Nanobody design against a NifU C-terminal domain protein

The target, a bacterial NIF system FeS cluster assembly NifU C-terminal domain-containing protein: MVSKEAVIEALETIRPFLQRDGGDLEFVDVDENGAVYVRLLGVCGGCPISNLTLKNLIESQLAEMVEGVTEVIDLTGEE

The starting binder, a nanobody: QVQLVESGGGLVQAGGSLRLSCAASGSISDFHLMGWYRQAPGKQRELVAVIFRSGSRYYADSVEGRSTISSDNAKNTVYLQLSSLKPEDTAVYYCNALSRTDYESGRYERYWGQGTQVTVSS

The site lies mainly on the target's strands, where Val28, Tyr37 and Ile73 offer nonpolar surface among acidic residues such as Glu26, Asp29, Asp31 and Glu71. At the start, binder Phe52 and Tyr58 in CDR2 lie over target Val28, while binder Leu98 and Tyr108 in CDR3 rest against target Ile73. Numbering is sequential along each chain, with no antibody scheme applied.

Every structure and effect here is computed by comparing predicted interfaces, and none is measured. Each step mutates the working design, meaning the best binder so far.

1. Were the binder to take on Y108F, the predicted result would be a loss of binding. In CDR3, Tyr108 hydrogen-bonds to target Asp31 and Asn33 and lies against Ala35, Glu71 and Ile73. Phenylalanine keeps the ring but lacks the hydroxyl, and the variant cannot be placed reliably on the target. This suggests that the polar tip helps anchor the starting pose.

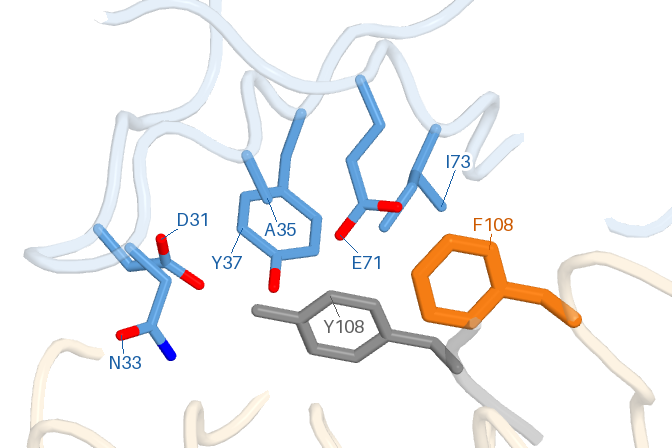
Y108F near target Asp31, Asn33, Glu71 and Ile73, with the old side chain gray, the new one orange and target residues blue. Dashes in these pictures mark polar contacts in a single prediction; the discussion ignores those that don't recur across predictions.

2. Y108W appears highly detrimental to predicted binding. Tryptophan is bulkier and carries its hydrogen-bond donor in a different place, so it probably cannot reproduce the tyrosine's links to target Asp31 and Asn33. Again no dependable pose emerges, and Tyr108 stays.

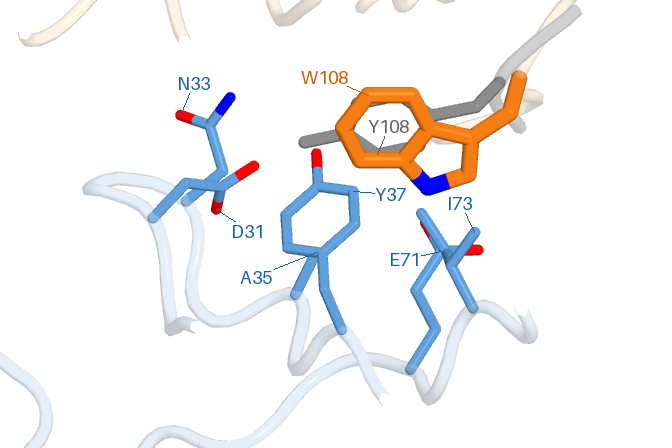
Y108W laid onto the earlier design's pose, near target Asp31, Asn33, Glu71 and Ile73.

3. Predicted binding to the target after F52P: sharply reduced. Phe52 in CDR2 covers target Val28, Asp29 and Tyr37. Proline removes that ring and constrains the backbone, which may distort the loop, but the variant's placement is too uncertain to show the cause.

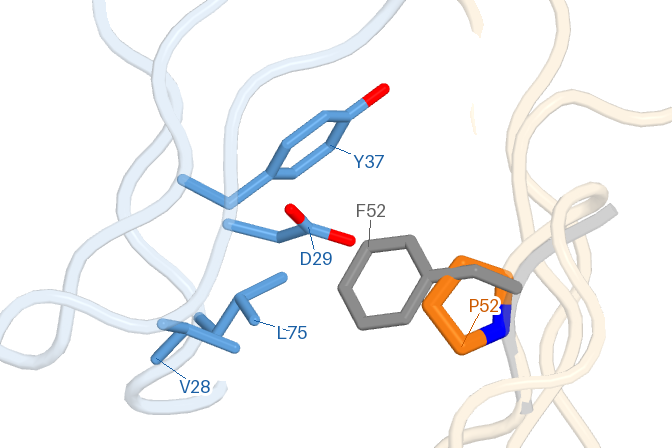
F52P laid onto the earlier design's pose, near target Val28, Asp29 and Tyr37.

4. Variant F52I on the binder; predicted affinity increased relative to the working design. Isoleucine keeps contact with target Asp29 and Tyr37, gives up Val28, and the pose shifts. Binder His32 in CDR1 leaves target Asn33 to lie against Tyr37 and hydrogen-bond to Glu71. Binder Leu33 loses target Tyr37, and binder Arg53 loses its salt bridge to Glu32. The smaller, branched side chain seems to permit a better overall seating, and F52I is carried forward.

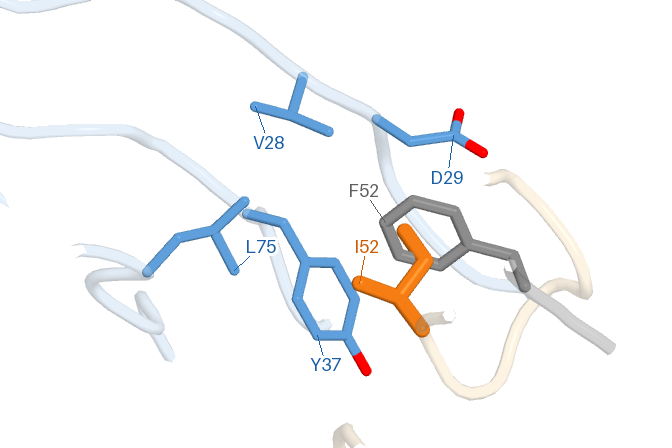
F52I near target Val28, Asp29, Tyr37 and Leu75.

5. Bearing the G106K substitution, the binder is predicted to bind with about the same strength. Gly106 in CDR3 has no steady partner, whereas lysine forms a salt bridge with Glu59 on a target helix. The cost of desolvating and ordering a flexible side chain may offset the attraction. The working design keeps glycine.

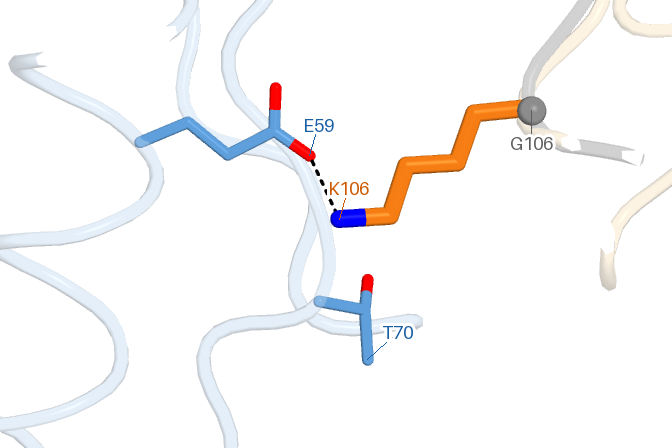
G106K near target Glu59 and Thr70.

6. Note: Y58E is expected to leave the complex about as stable as before. Tyr58 in CDR2 hydrogen-bonds to target Glu26 and Arg39 and also touches Val28 and Leu75. Glutamate retains much of the packing and forms a salt bridge with Arg39, but brings a negative charge close to Glu26. Attraction and repulsion plausibly cancel, and the mutation is not kept.

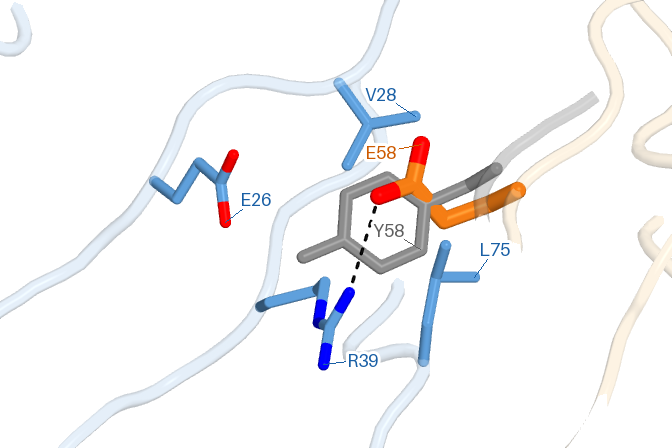
Y58E near target Glu26, Val28, Arg39 and Leu75.

7. Were the binder to take on H32Y, the predicted result would be essentially no change in binding. Like histidine, tyrosine lies against target Tyr37, Glu71 and Ile73 and hydrogen-bonds to Glu71, so either polar ring seems adequate in this CDR1 position. Elsewhere, binder Arg110 gains a hydrogen bond to the target's Asp74 backbone, while binder Arg53 loses a salt bridge to Glu71. His32 stays.

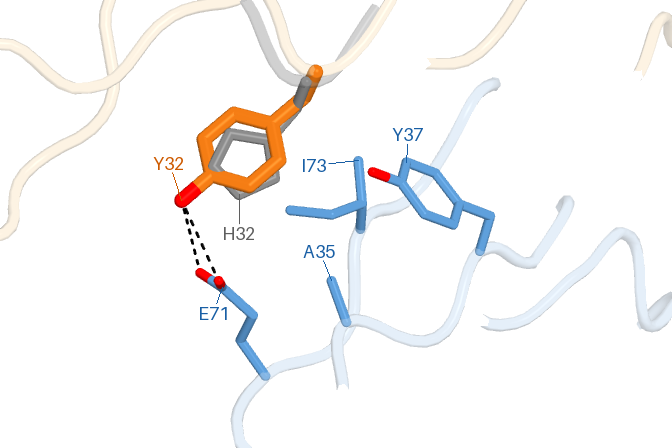
H32Y near target Tyr37, Glu71 and Ile73.

8. Y58W/G106K appears beneficial to predicted binding. Trp58 keeps the hydrogen bond to target Glu26 and lies against Arg39 and Leu75, giving up the Arg39 hydrogen bond and the Val28 contact. Lys106 again pairs with target Glu59. Binder Leu33 and framework Leu47 gain contact with target Leu75, and Leu47 also reaches Thr76. Meanwhile, the binder's own Tyr37 releases target Leu75 and Gly77, and binder Arg53 parts from Glu71.

Because G106K alone is neutral, tighter nonpolar packing with tryptophan is a plausible cause, although the gain may need both mutations. Both enter the working design.

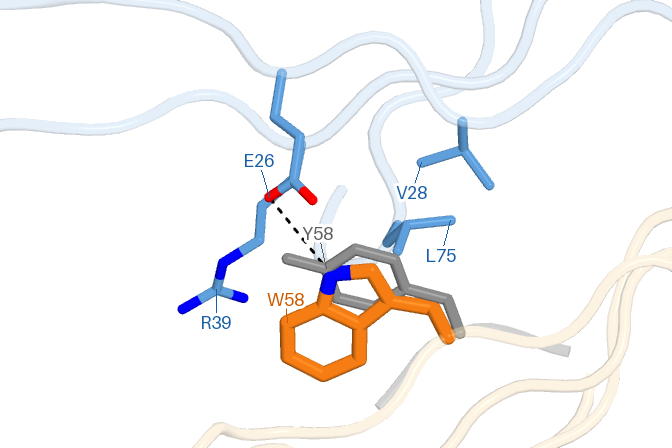
Y58W near target Glu26, Val28, Arg39 and Leu75.

9. Predicted binding to the target after Y108I: reduced. In the current pose, Tyr108 hydrogen-bonds to target Glu71 and rests on Ile73 and Glu78. Isoleucine touches only Glu78 and Glu79, acidic partners poorly suited to a nonpolar side chain. New packing elsewhere, including binder Leu98 against target Ile73, does not compensate. As with the earlier replacements here, losing the hydroxyl-bearing ring seems costly.

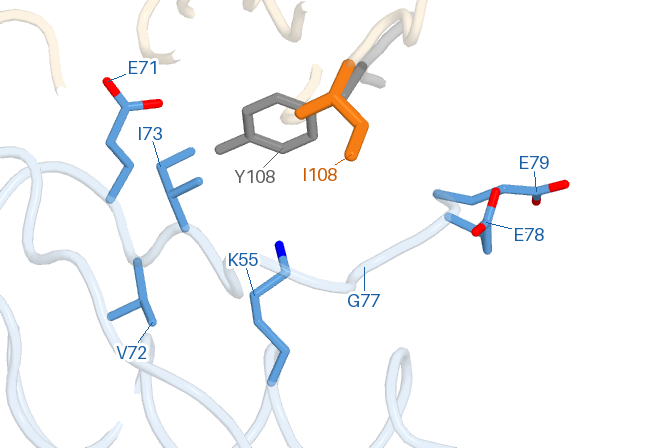
Y108I near target Glu71, Ile73, Glu78 and Glu79.

10. Variant I52F on the binder; predicted affinity greatly decreased relative to the working design. The restored phenylalanine regains target Val28, but the pose shifts and binder His32 loses its hydrogen bonds to target Tyr37 and Glu71. Some starting contacts return, such as binder Leu33 against target Tyr37. A large ring at position 52 apparently displaces the more favorable CDR1 arrangement, so Ile52 stays.

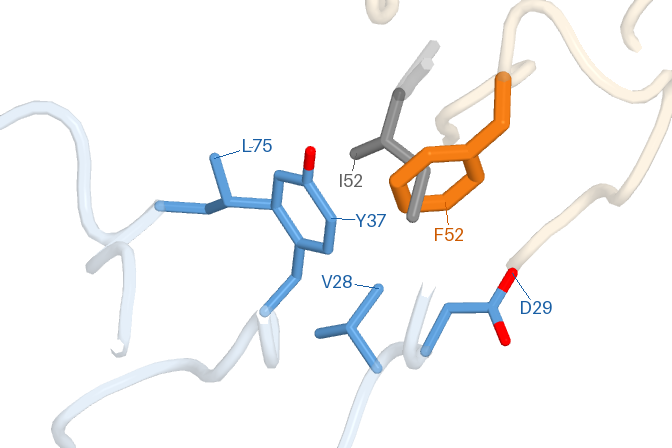
I52F near target Val28, Asp29, Tyr37 and Leu75.

11. Bearing the T101V substitution, the binder is predicted to hold the target about equally well. The mutation swaps a hydroxyl for a methyl group in CDR3. Neither residue makes steady contact with the target, which probably explains the indifference. Thr101 is retained.

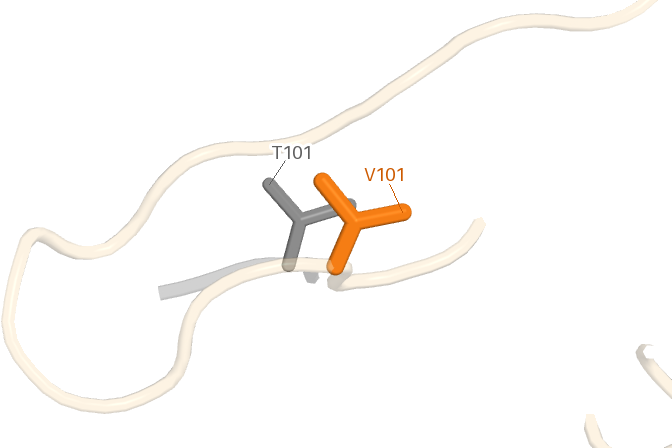
T101V, with no target residue close enough to be drawn.

12. Note: S54R/L98F is expected to weaken the complex severely. Ser54 in CDR2 hydrogen-bonds to target Asp29 and touches Asp31, while Leu98 in CDR3 lies against target Glu78. Both replacements are larger, and the variant has no trustworthy pose. Crowding could outweigh arginine's attraction to the acidic patch, but neither mutation can be singled out. Both are dropped.

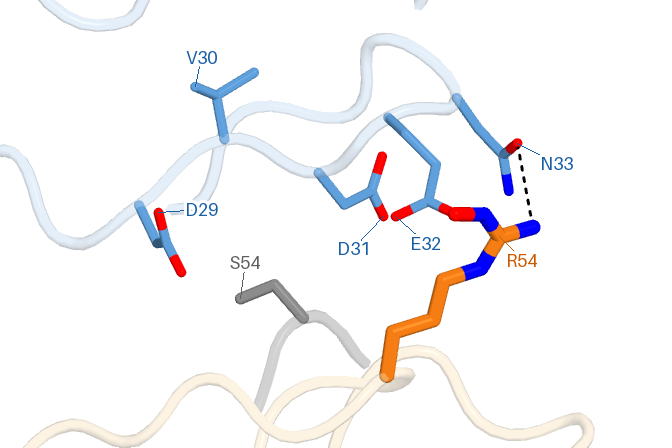
S54R near target Asp29, Asp31 and Glu32.

13. Were the binder to take on W58V/R110T, the predicted result would be a large loss of binding. Val58 keeps only target Leu75, losing Glu26 and Arg39. Arg110 in CDR3 hydrogen-bonds to the backbone of target Leu75 and Gly77 and lies along Thr76, Glu78 and Glu79, whereas threonine makes no lasting contact. Binder Leu33 and Leu47 also lose target Leu75. Both shorter side chains give up interactions, so this step cannot apportion the loss, and neither is kept.

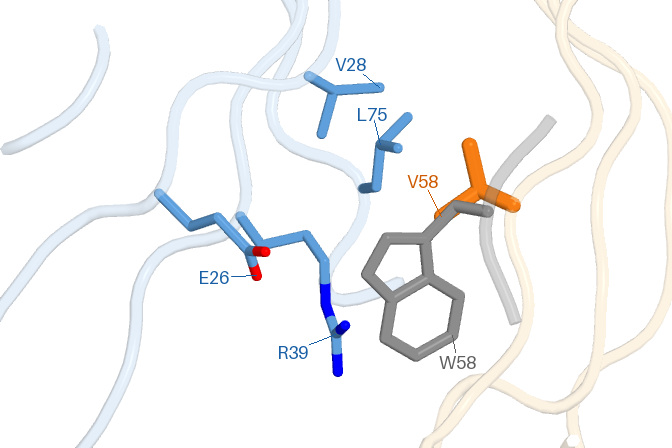
W58V near target Glu26, Val28, Arg39 and Leu75.

14. I52Y appears strongly detrimental to predicted binding. Tyrosine adds a hydrogen bond to target Asp29 and still touches Tyr37. As with phenylalanine, however, the pose shifts, and binder His32 loses its packing against target Tyr37 and its bond to Glu71. A local gain seems unable to pay for unseating a neighboring loop, and Ile52 remains.

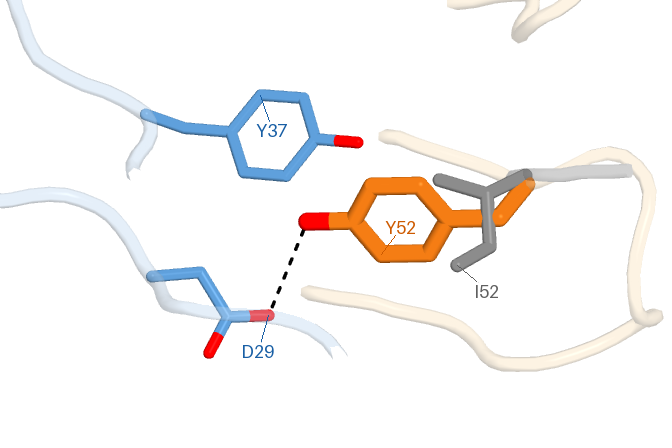
I52Y near target Asp29 and Tyr37, with the old binder laid onto the new pose.

15. Predicted binding to the target after R110Q: greatly reduced. Glutamine only grazes target Thr76, Gly77 and Glu78, and the backbone hydrogen bonds to Leu75 and Gly77 disappear. The pose shifts, and binder Leu47 loses target Leu75 and Thr76. Arginine's reach and charged, hydrogen-donating tip probably secure this acidic tail of the target. Arg110 stays.

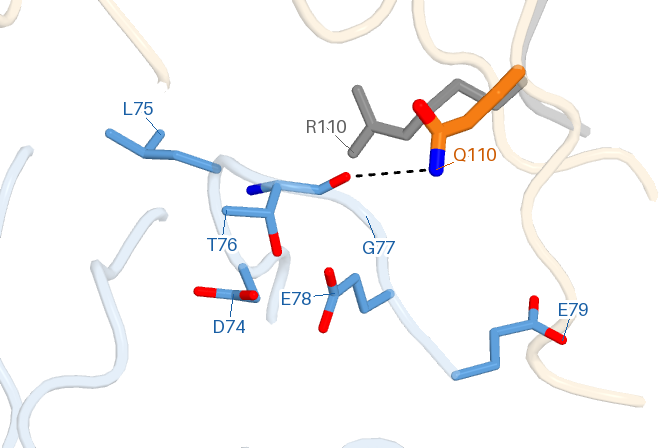
R110Q near target Leu75, Thr76, Gly77 and Glu78.

16. Variant S54A on the binder; predicted affinity decreased relative to the working design. Alanine still touches target Asp31 but cannot hydrogen-bond to Asp29. Binder Leu47 also loses target Leu75, and binder Arg110 loses Glu79. Since alanine is essentially serine without its hydroxyl, that group likely contributes, and Ser54 is retained.

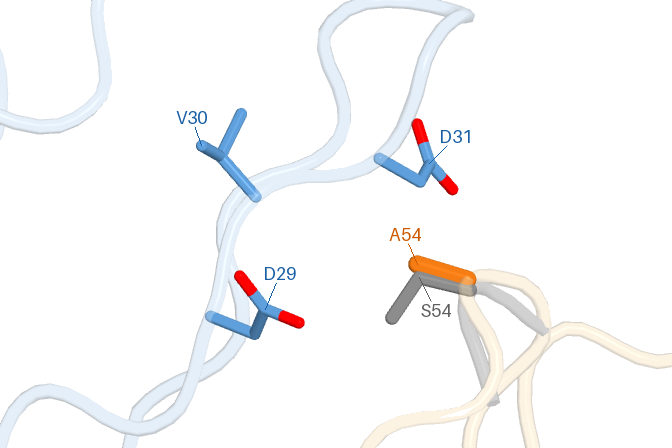
S54A near target Asp29, Val30 and Asp31.

17. Bearing the I52V substitution, the binder is predicted to bind the target more strongly. Valine keeps target Tyr37 and gives up Asp29, with no new contact to explain the gain. It may fit a tight space more easily, or spare the aspartate a nonpolar neighbor. Val52 joins the working design.

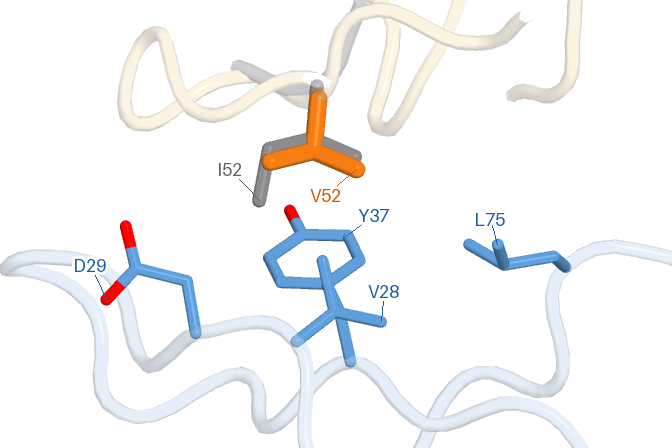
I52V near target Val28, Asp29, Tyr37 and Leu75.

18. Note: R110T is expected to weaken the complex greatly. Threonine is probably too short to replace arginine's hydrogen bonds to the backbone of target Leu75 and Gly77, and the variant's position on the target becomes uncertain. Tested alone, this mutation suggests that losing Arg110 could account for much of the loss in step 13. Arginine stays.

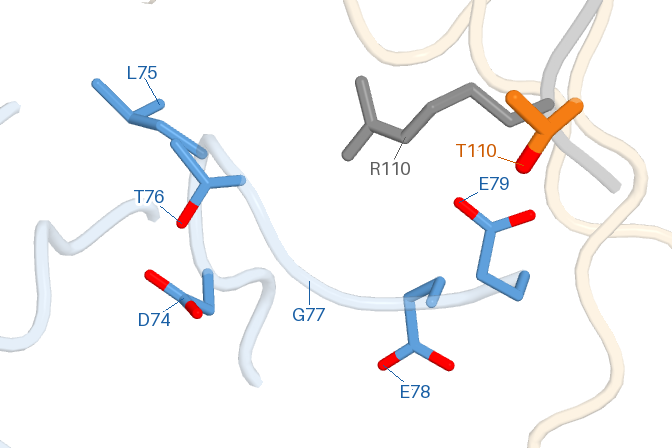
R110T laid onto the earlier design's pose, near target Leu75, Thr76 and Gly77.

19. Were the binder to take on S54H, the predicted result would be a steep loss of binding. Histidine loses the hydrogen bond to target Asp29 and only brushes Asp31 and Glu32. Binder Leu98 and Tyr108 also part from target Glu78. Taken with the alanine result, this suggests that position 54 needs both small size and a hydroxyl. Ser54 stays.

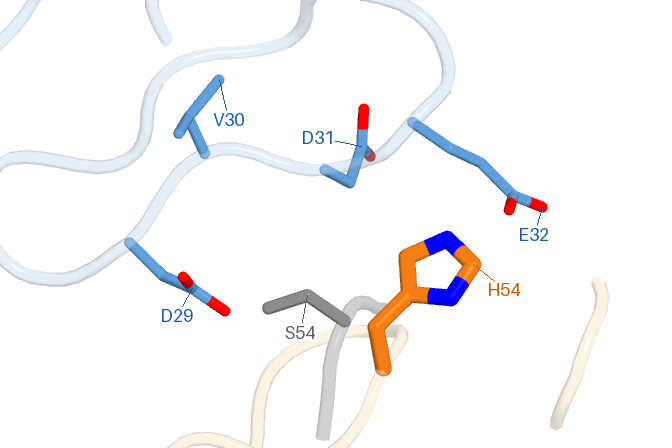
S54H near target Asp29, Asp31 and Glu32.

The best design overall is the one from step 17, carrying F52V/Y58W/G106K relative to the start. Its predicted binding is far better than the starting binder's, and its interface is modelled with confidence.

The final sequence: QVQLVESGGGLVQAGGSLRLSCAASGSISDFHLMGWYRQAPGKQRELVAVIVRSGSRWYADSVEGRSTISSDNAKNTVYLQLSSLKPEDTAVYYCNALSRTDYESKRYERYWGQGTQVTVSS

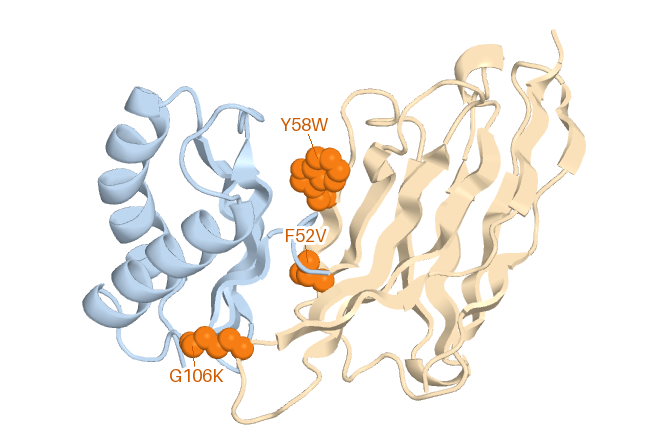
The whole final complex, with the target pale blue, the binder pale orange and the side chains that differ from the start as orange spheres.

For this target, the predictions favor a small, branched, nonpolar residue at binder position 52, against target Tyr37, with valine the best of those tried. This seems to let a polar ring at binder position 32 settle against target Tyr37, Glu71 and Ile73. Tryptophan at binder position 58, adopted together with Lys106, reaches target Glu26, Arg39 and Leu75, while binder Leu33, Leu47 and Val50 also gather around Leu75.

Around that packing, the predictions favor well-placed hydrogen-bond donors on the binder: a small hydroxyl at position 54 for target Asp29, tyrosine at 108 for Glu71, and arginine at 110 for the backbone of Leu75 and Gly77. They argue against aromatic rings or proline at 52, bulk or loss of the hydroxyl at 54, replacing Tyr108, and shortening Arg110. An added salt bridge alone, to target Glu59 or Arg39, brings no clear predicted gain, so each new contact is best judged by what happens to the whole interface.